# Side-chain swaps in a minibinder against a Micromonospora DUF4286 protein

The surface covered by the binder, on a DUF4286 family protein from Micromonospora, combined hydrophobic strand residues with loops rich in arginine and histidine. The binder, a 65-residue miniprotein, met it mainly through its first and third helices. All structures and binding effects here were computed rather than measured, and they could be mistaken.

Target sequence: MTAHRYAVLIALNEDDAEHWRGHVAADRVALTVEDSPRTVEGLRVTVVFVTPLAQRGERFCEVRAVLRRNLAKMRGASRAFHYLSEEPRP

Starting binder: SIRAQTLDHLEQFVDEAEDYSPEDRAAVRRLMRETRNASEEEGKALFARLIQLIVKIETDLDAQQ

Each design was made from, and compared with, the parent sequence, meaning the best binder up to that point. Swapped residues always belong to the binder.

## 1. His9 to Ser and Ile54 to Leu

His9, in helix 1, rested against target His82, while Ile54, in helix 3, grazed target Thr46. The predicted outcome of the pair was a more stable complex, and this design became the parent sequence.

Ser9 kept the contact with target His82 and added a hydrogen bond to it, while Leu54 remained marginal. Binder Leu10 also reached target His82 and binder Phe47 reached target Phe49, although binder Thr6 lost its hydrogen bond to the target His23 backbone. A small hydroxyl may suit the neighboring histidine, but neither swap was tested alone.

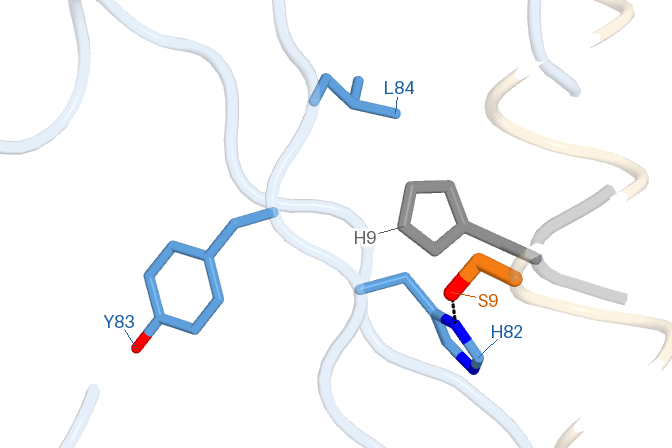
His9 to Ser beside target His82, Tyr83 and Leu84, with the old side chain gray, the new one orange and target residues blue. These views use one predicted model apiece and draw its polar contacts as dashes; only those that persist from model to model count as bonds in the text.

## 2. Gln5 to Asn

Gln5, in helix 1, hydrogen-bonded to target Ser85. The takeaway was that predicted binding held steady, and the parent sequence stayed.

The shorter Asn5 only brushed target Ser85 and Glu87. Losing the hydrogen bond cost little, suggesting that it contributed little.

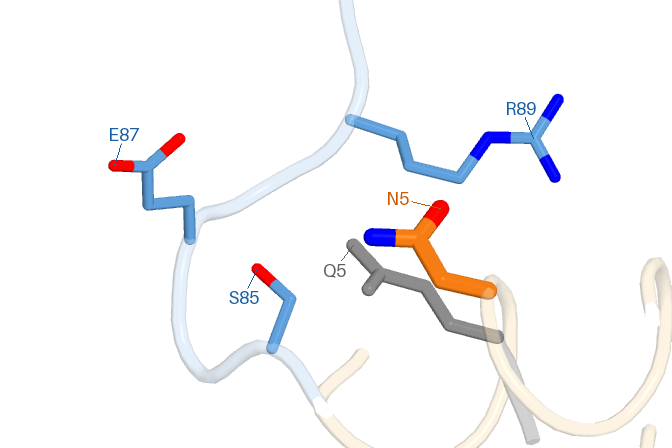
Gln5 to Asn near target Ser85, Glu87 and Arg89.

## 3. Leu10 to Val and Phe47 to Leu

Leu10, in helix 1, lay against target Phe49 and His82, and Phe47, in helix 3, against target Val24 and Phe49. Put simply, the pair made the binder stick far less tightly in the prediction, and it was dropped.

The binder could not be placed reliably. Both swaps shrank side chains around target Phe49, perhaps loosening a shared hydrophobic cluster, though their separate effects were unknown.

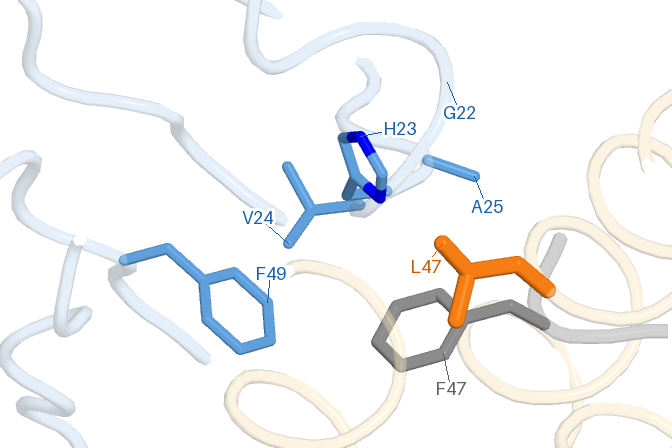
Phe47 to Leu near target His23, Val24, Ala25 and Phe49.

## 4. Phe13 to Tyr

Phe13, in helix 1, nestled among target Val47, Arg79 and His82, with a backbone hydrogen bond to that arginine. With Tyr13 installed, the design was predicted to be an inferior binder and was set aside.

Tyr13 still touched target Arg79 and His82 and hydrogen-bonded to the target Thr46 backbone, but the Val47 contact and the bond to Arg79 disappeared. Accommodating the hydroxyl probably shifted the ring from a better seat.

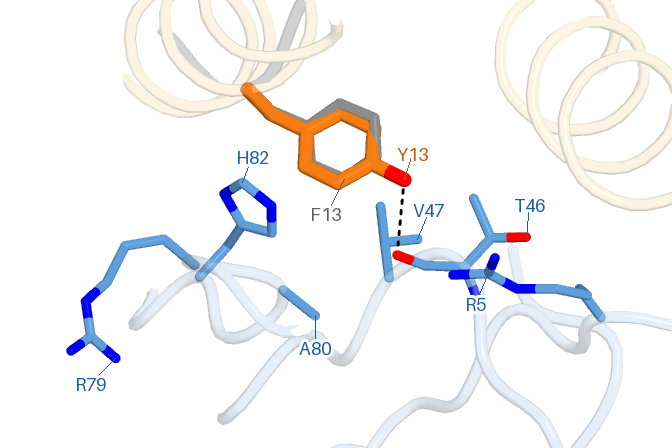
Phe13 to Tyr among target Thr46, Val47, Arg79 and His82.

## 5. Arg3 to Gln and Val55 to Ala

Arg3, in helix 1, hydrogen-bonded to the target Gly22 backbone, and Val55, in helix 3, leaned on target His4. The variant behaved as a severely compromised binder in the model and was discarded.

No dependable binding arrangement emerged. Glutamine has less reach than arginine and alanine less bulk than valine, so either change could have been responsible.

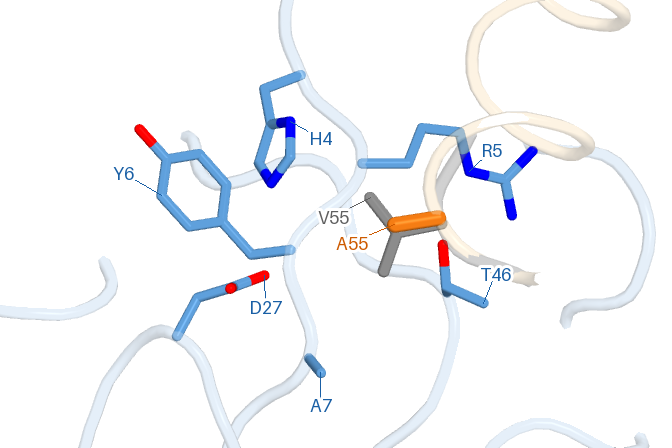
Val55 to Ala, overlaid on the parent pose, near target His4, Arg5 and Thr46.

## 6. Ala17 to Leu

Ala17, in the loop after helix 1, made glancing contact with target Arg79. Compared with the parent sequence, the Leu17 binder showed a large predicted loss of affinity and was not kept.

Its position on the target became uncertain. A branched, nonpolar side chain may have been a poor match for this polar target loop.

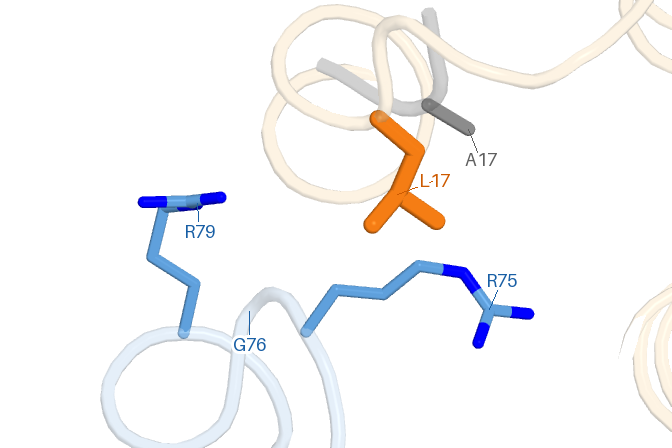
Ala17 to Leu near target Arg75, Gly76 and Arg79.

## 7. Glu16 to Tyr

Glu16, late in helix 1, lay alongside target Arg79. The computed outcome of Tyr16 was a strongly destabilized complex, so the parent sequence stood.

No trustworthy contacts could be assigned. The swap removed a negative charge beside an arginine, and an aromatic ring apparently could not compensate.

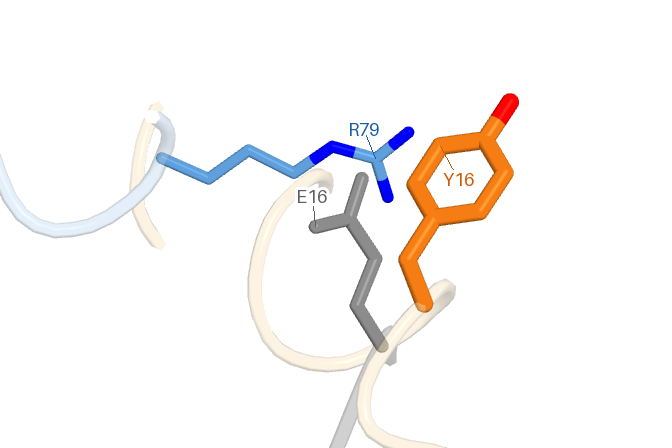
Glu16 to Tyr beside target Arg79.

## 8. Leu54 to Thr and Val55 to Trp

In helix 3, Leu54 skimmed target Thr46 and Val55 touched target His4. The takeaway for this pair was that predicted binding deteriorated sharply, and neither swap was retained.

The model found no convincing fit. Tryptophan may have crowded the interface, or threonine, a poorer helix former, may have weakened the helix.

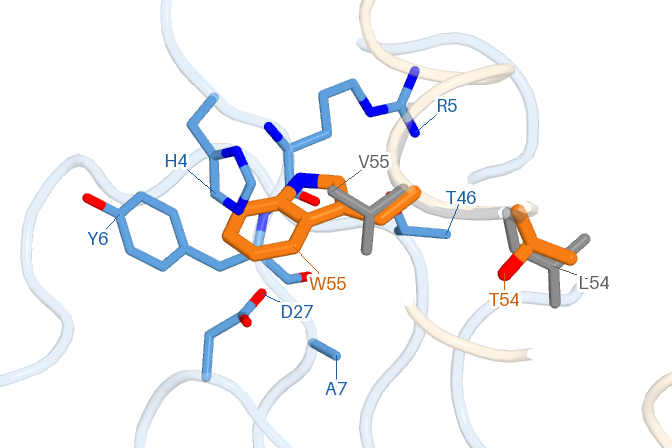
Val55 to Trp and Leu54 to Thr, overlaid on the parent pose, near target His4, Tyr6 and Thr46.

## 9. Ala63 to Phe

Ala63, near the end of helix 3, touched target Thr2. Put simply, Phe63 was expected to make the binder stick less tightly, and it was left behind.

The ring found no lasting partner on the target. The swap seemingly traded a small contact for exposed hydrophobic surface.

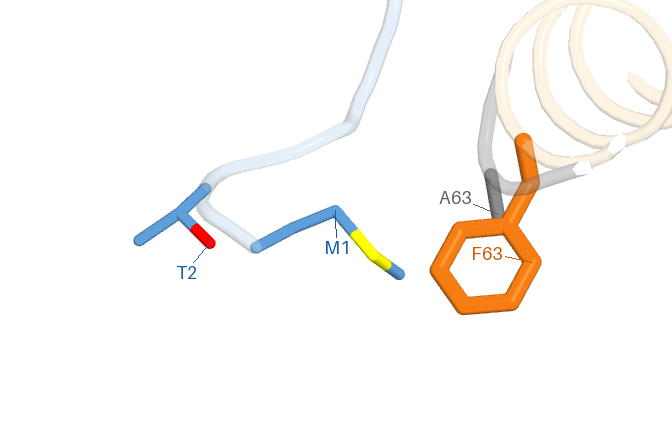
Ala63 to Phe near target Met1 and Thr2.

## 10. Leu10 to Phe and Gln65 to Asp

Leu10 contacted target Phe49 and His82, while the terminal Gln65 barely reached target Arg75. With both swaps installed, the design was modelled as a far inferior binder and was rejected.

The docking was unreliable. A rigid ring may not have fitted the space leucine occupied, but the new terminal charge could not be ruled out as a cause.

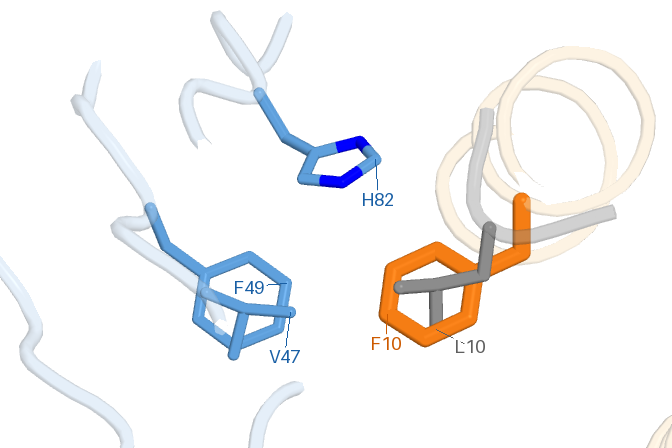
Leu10 to Phe near target Val47, Phe49 and His82.

## 11. Leu10 to Gly and Phe13 to Trp

Leu10 met target Phe49 and His82, and Phe13, a turn further along, met target Val47, Arg79 and His82. This variant behaved as a heavily compromised binder in the calculation and went no further.

It had no well-defined placement. Glycine removes a side chain and destabilizes helices, while tryptophan demands extra room, and either could have disrupted this patch.

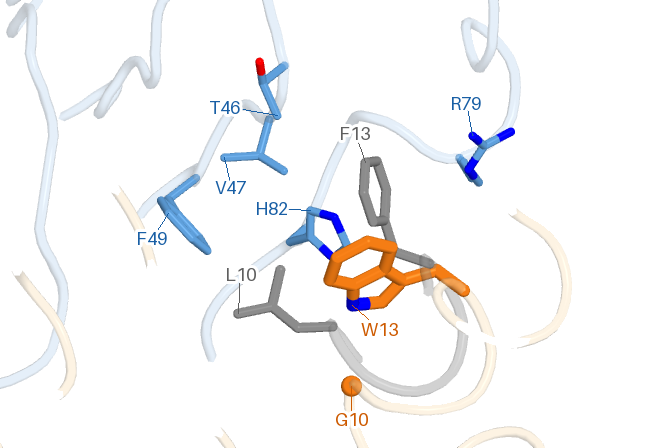
Phe13 to Trp and Leu10 to Gly, overlaid on the parent pose, near target Val47, Phe49, Arg79 and His82.

## 12. Glu16 to Val

Glu16 again started beside target Arg79. Against the parent sequence, the Val16 binder showed a steep drop in predicted affinity and was dropped.

No credible complex was obtained. Valine and tyrosine differ greatly in size yet fared alike, pointing to the missing carboxylate as the likely common cause.

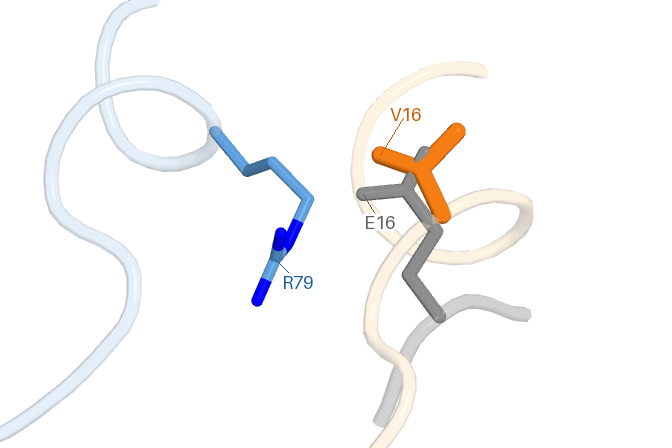
Glu16 to Val beside target Arg79.

## 13. Thr59 to Val

Thr59, in helix 3, hydrogen-bonded to the target Arg5 backbone. The predicted outcome of Val59 was a much less stable complex, and threonine stayed.

The binding mode was left unresolved. Valine has nearly the shape of threonine but lacks its hydroxyl, so that hydrogen bond was probably important.

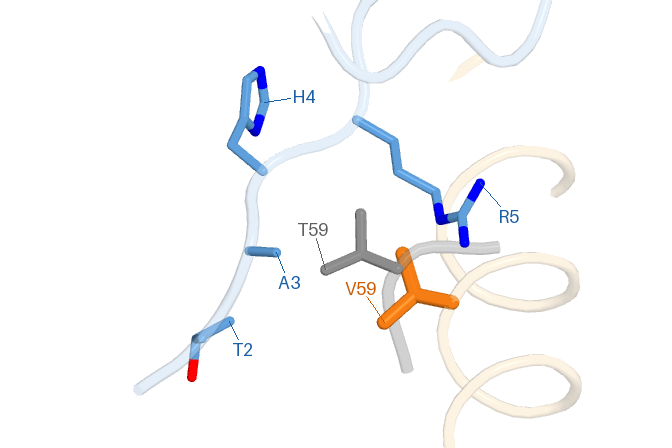
Thr59 to Val near target Ala3, His4 and Arg5.

## 14. Val55 to Leu

Val55 sat against target His4. The takeaway for Leu55 was that computed binding stayed about level, leaving the parent sequence in place.

Leu55 reached target Arg5, Tyr6, Ala7 and Thr46 instead. Binder Phe13 exchanged target Val47 for Thr46, binder Glu16 lost contact with target Arg79, and binder Asp62 no longer nestled against target Arg5. These losses may have offset the broader local contact.

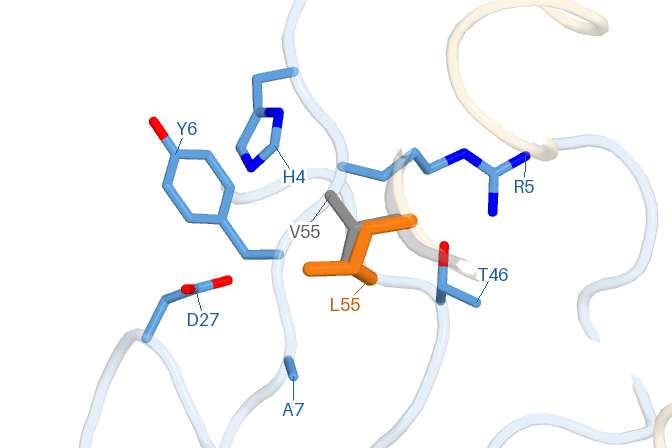
Val55 to Leu among target His4, Arg5, Tyr6, Ala7 and Thr46.

## 15. Leu10 to Gln

Leu10 bridged target Phe49 and His82. Put simply, Gln10 made the modelled binder stick far less tightly, and it was not adopted.

No reliable pose remained. This was the first swap to isolate position 10, and it suggested that a polar amide could not replace hydrophobic contact with the target's rings.

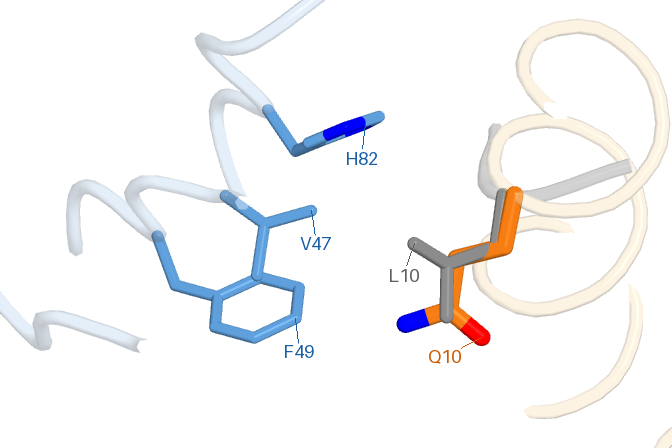
Leu10 to Gln, overlaid on the parent pose, near target Val47, Phe49 and His82.

## 16. Ala17 to Gln

Ala17 only grazed target Arg79. With Gln17 installed, the design was predicted to be a superior binder, and it became the parent sequence.

Gln17 lay against target Gly76 and hydrogen-bonded to its backbone. Given the earlier result with leucine, the benefit probably came from a flexible side chain with a polar tip rather than from bulk alone.

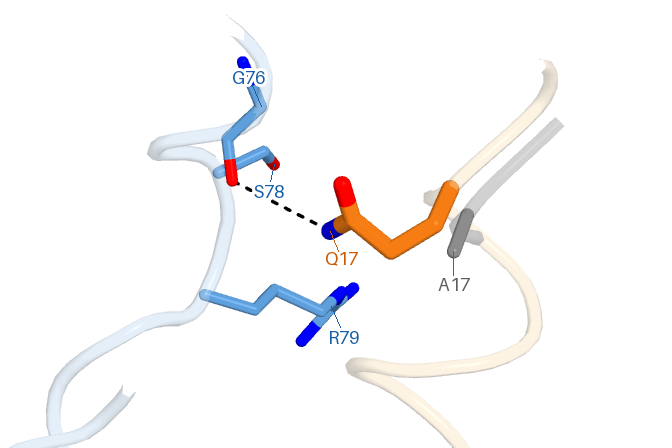
Ala17 to Gln near target Gly76, Ser78 and Arg79.

## 17. Ile2 to Met

Ile2, at the start of helix 1, touched target Trp20 and Glu86. The Met2 variant behaved in the model much like the parent sequence, which was retained.

Met2 kept the target Trp20 contact and exchanged Glu86 for His23. Either hydrophobic side chain seemed adequate beside the tryptophan.

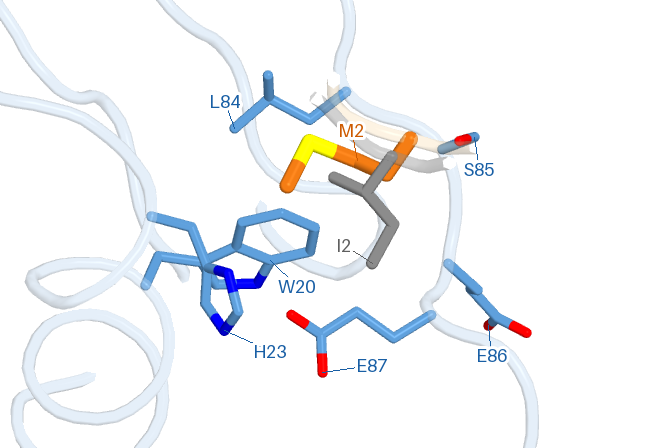
Ile2 to Met near target Trp20, His23 and Glu86.

## 18. Glu58 to Asp

Glu58, in helix 3, formed salt bridges with target Arg5 and Arg75, made a backbone hydrogen bond with the latter, and touched target Thr46. Relative to the parent sequence, the Asp58 binder showed a predicted gain in affinity and replaced it.

Asp58 preserved those interactions and added a hydrogen bond to target Thr46. Binder Gln17 moved its hydrogen bond to the target Ser78 backbone, and binder Val55 gained contact with target Arg5 as binder Asp62 lost some. The shorter acid probably placed the same charge more favorably.

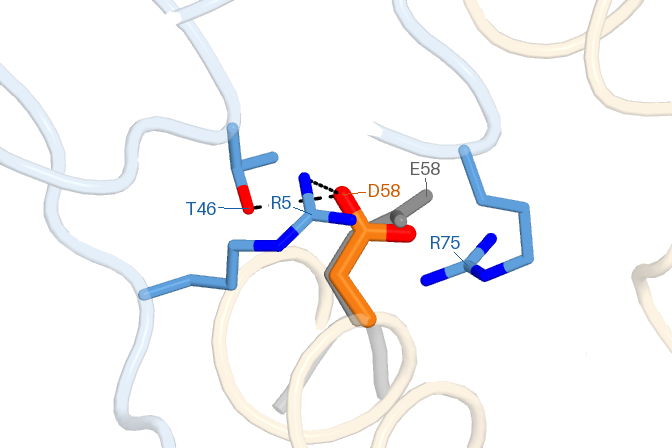
Glu58 to Asp among target Arg5, Thr46 and Arg75.

## 19. Val55 to Ala

Val55 now rested against target Arg5. The computed outcome of Ala55 was a greatly destabilized complex, so valine stayed.

The binder had no dependable placement. With leucine tolerated, this position seemed to need more nonpolar bulk than alanine offers. The same swap could have sufficed to explain design 5, leaving the role of binder Arg3 unsettled.

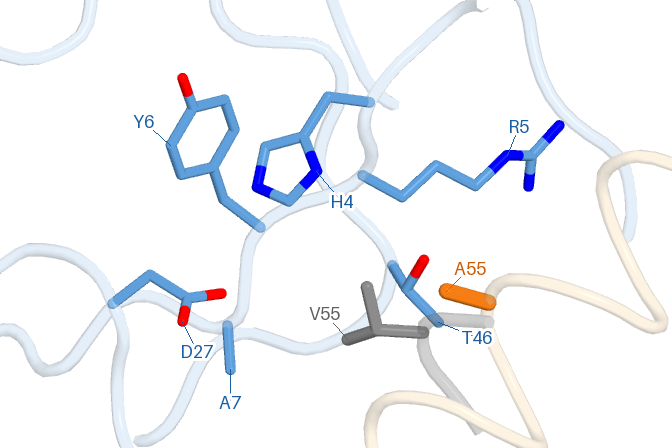
Val55 to Ala near target His4, Arg5 and Thr46.

## What the predictions favored

The best binder was design 18, carrying Ser9, Gln17, Leu54 and Asp58. It was predicted to bind far better than the starting design, with a confidently modelled interface.

Final binder: SIRAQTLDSLEQFVDEQEDYSPEDRAAVRRLMRETRNASEEEGKALFARLIQLLVKIDTDLDAQQ

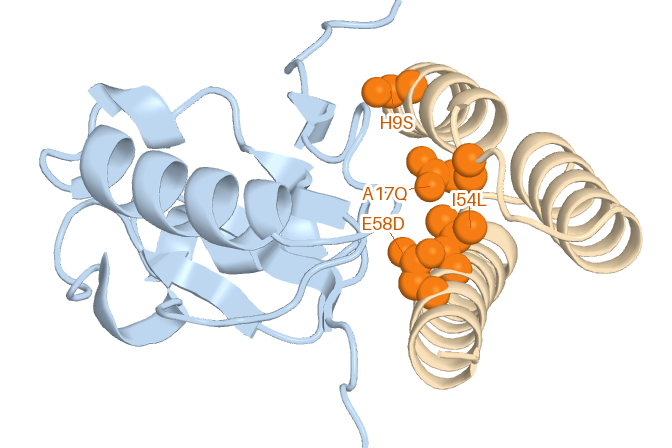
The final complex, with the target pale blue, the binder pale orange and side chains changed from the start as orange spheres.

The predictions favored a hydrophobic center, with binder Leu10 and Phe47 against target Phe49, binder Phe13 by target Val47 and His82, and a medium aliphatic residue, valine or leucine, at binder position 55. Around it they favored acids facing arginines: binder Glu16 ended in a salt bridge with target Arg79, Asp58 paired with target Arg5 and Arg75, and Asp62, never swapped, with those and target Arg44. Binder Thr59 and Gln17 supplied hydrogen bonds to the target backbone, and binder Ser9, introduced together with Leu54, bonded to target His82.

Binder positions 2 and 5 tolerated the conservative swaps tried. The predictions argued against removing the acid at 16 or the hydroxyl at 59, and against glutamine at 10, tyrosine at 13, leucine at 17, alanine at 55 and phenylalanine at 63.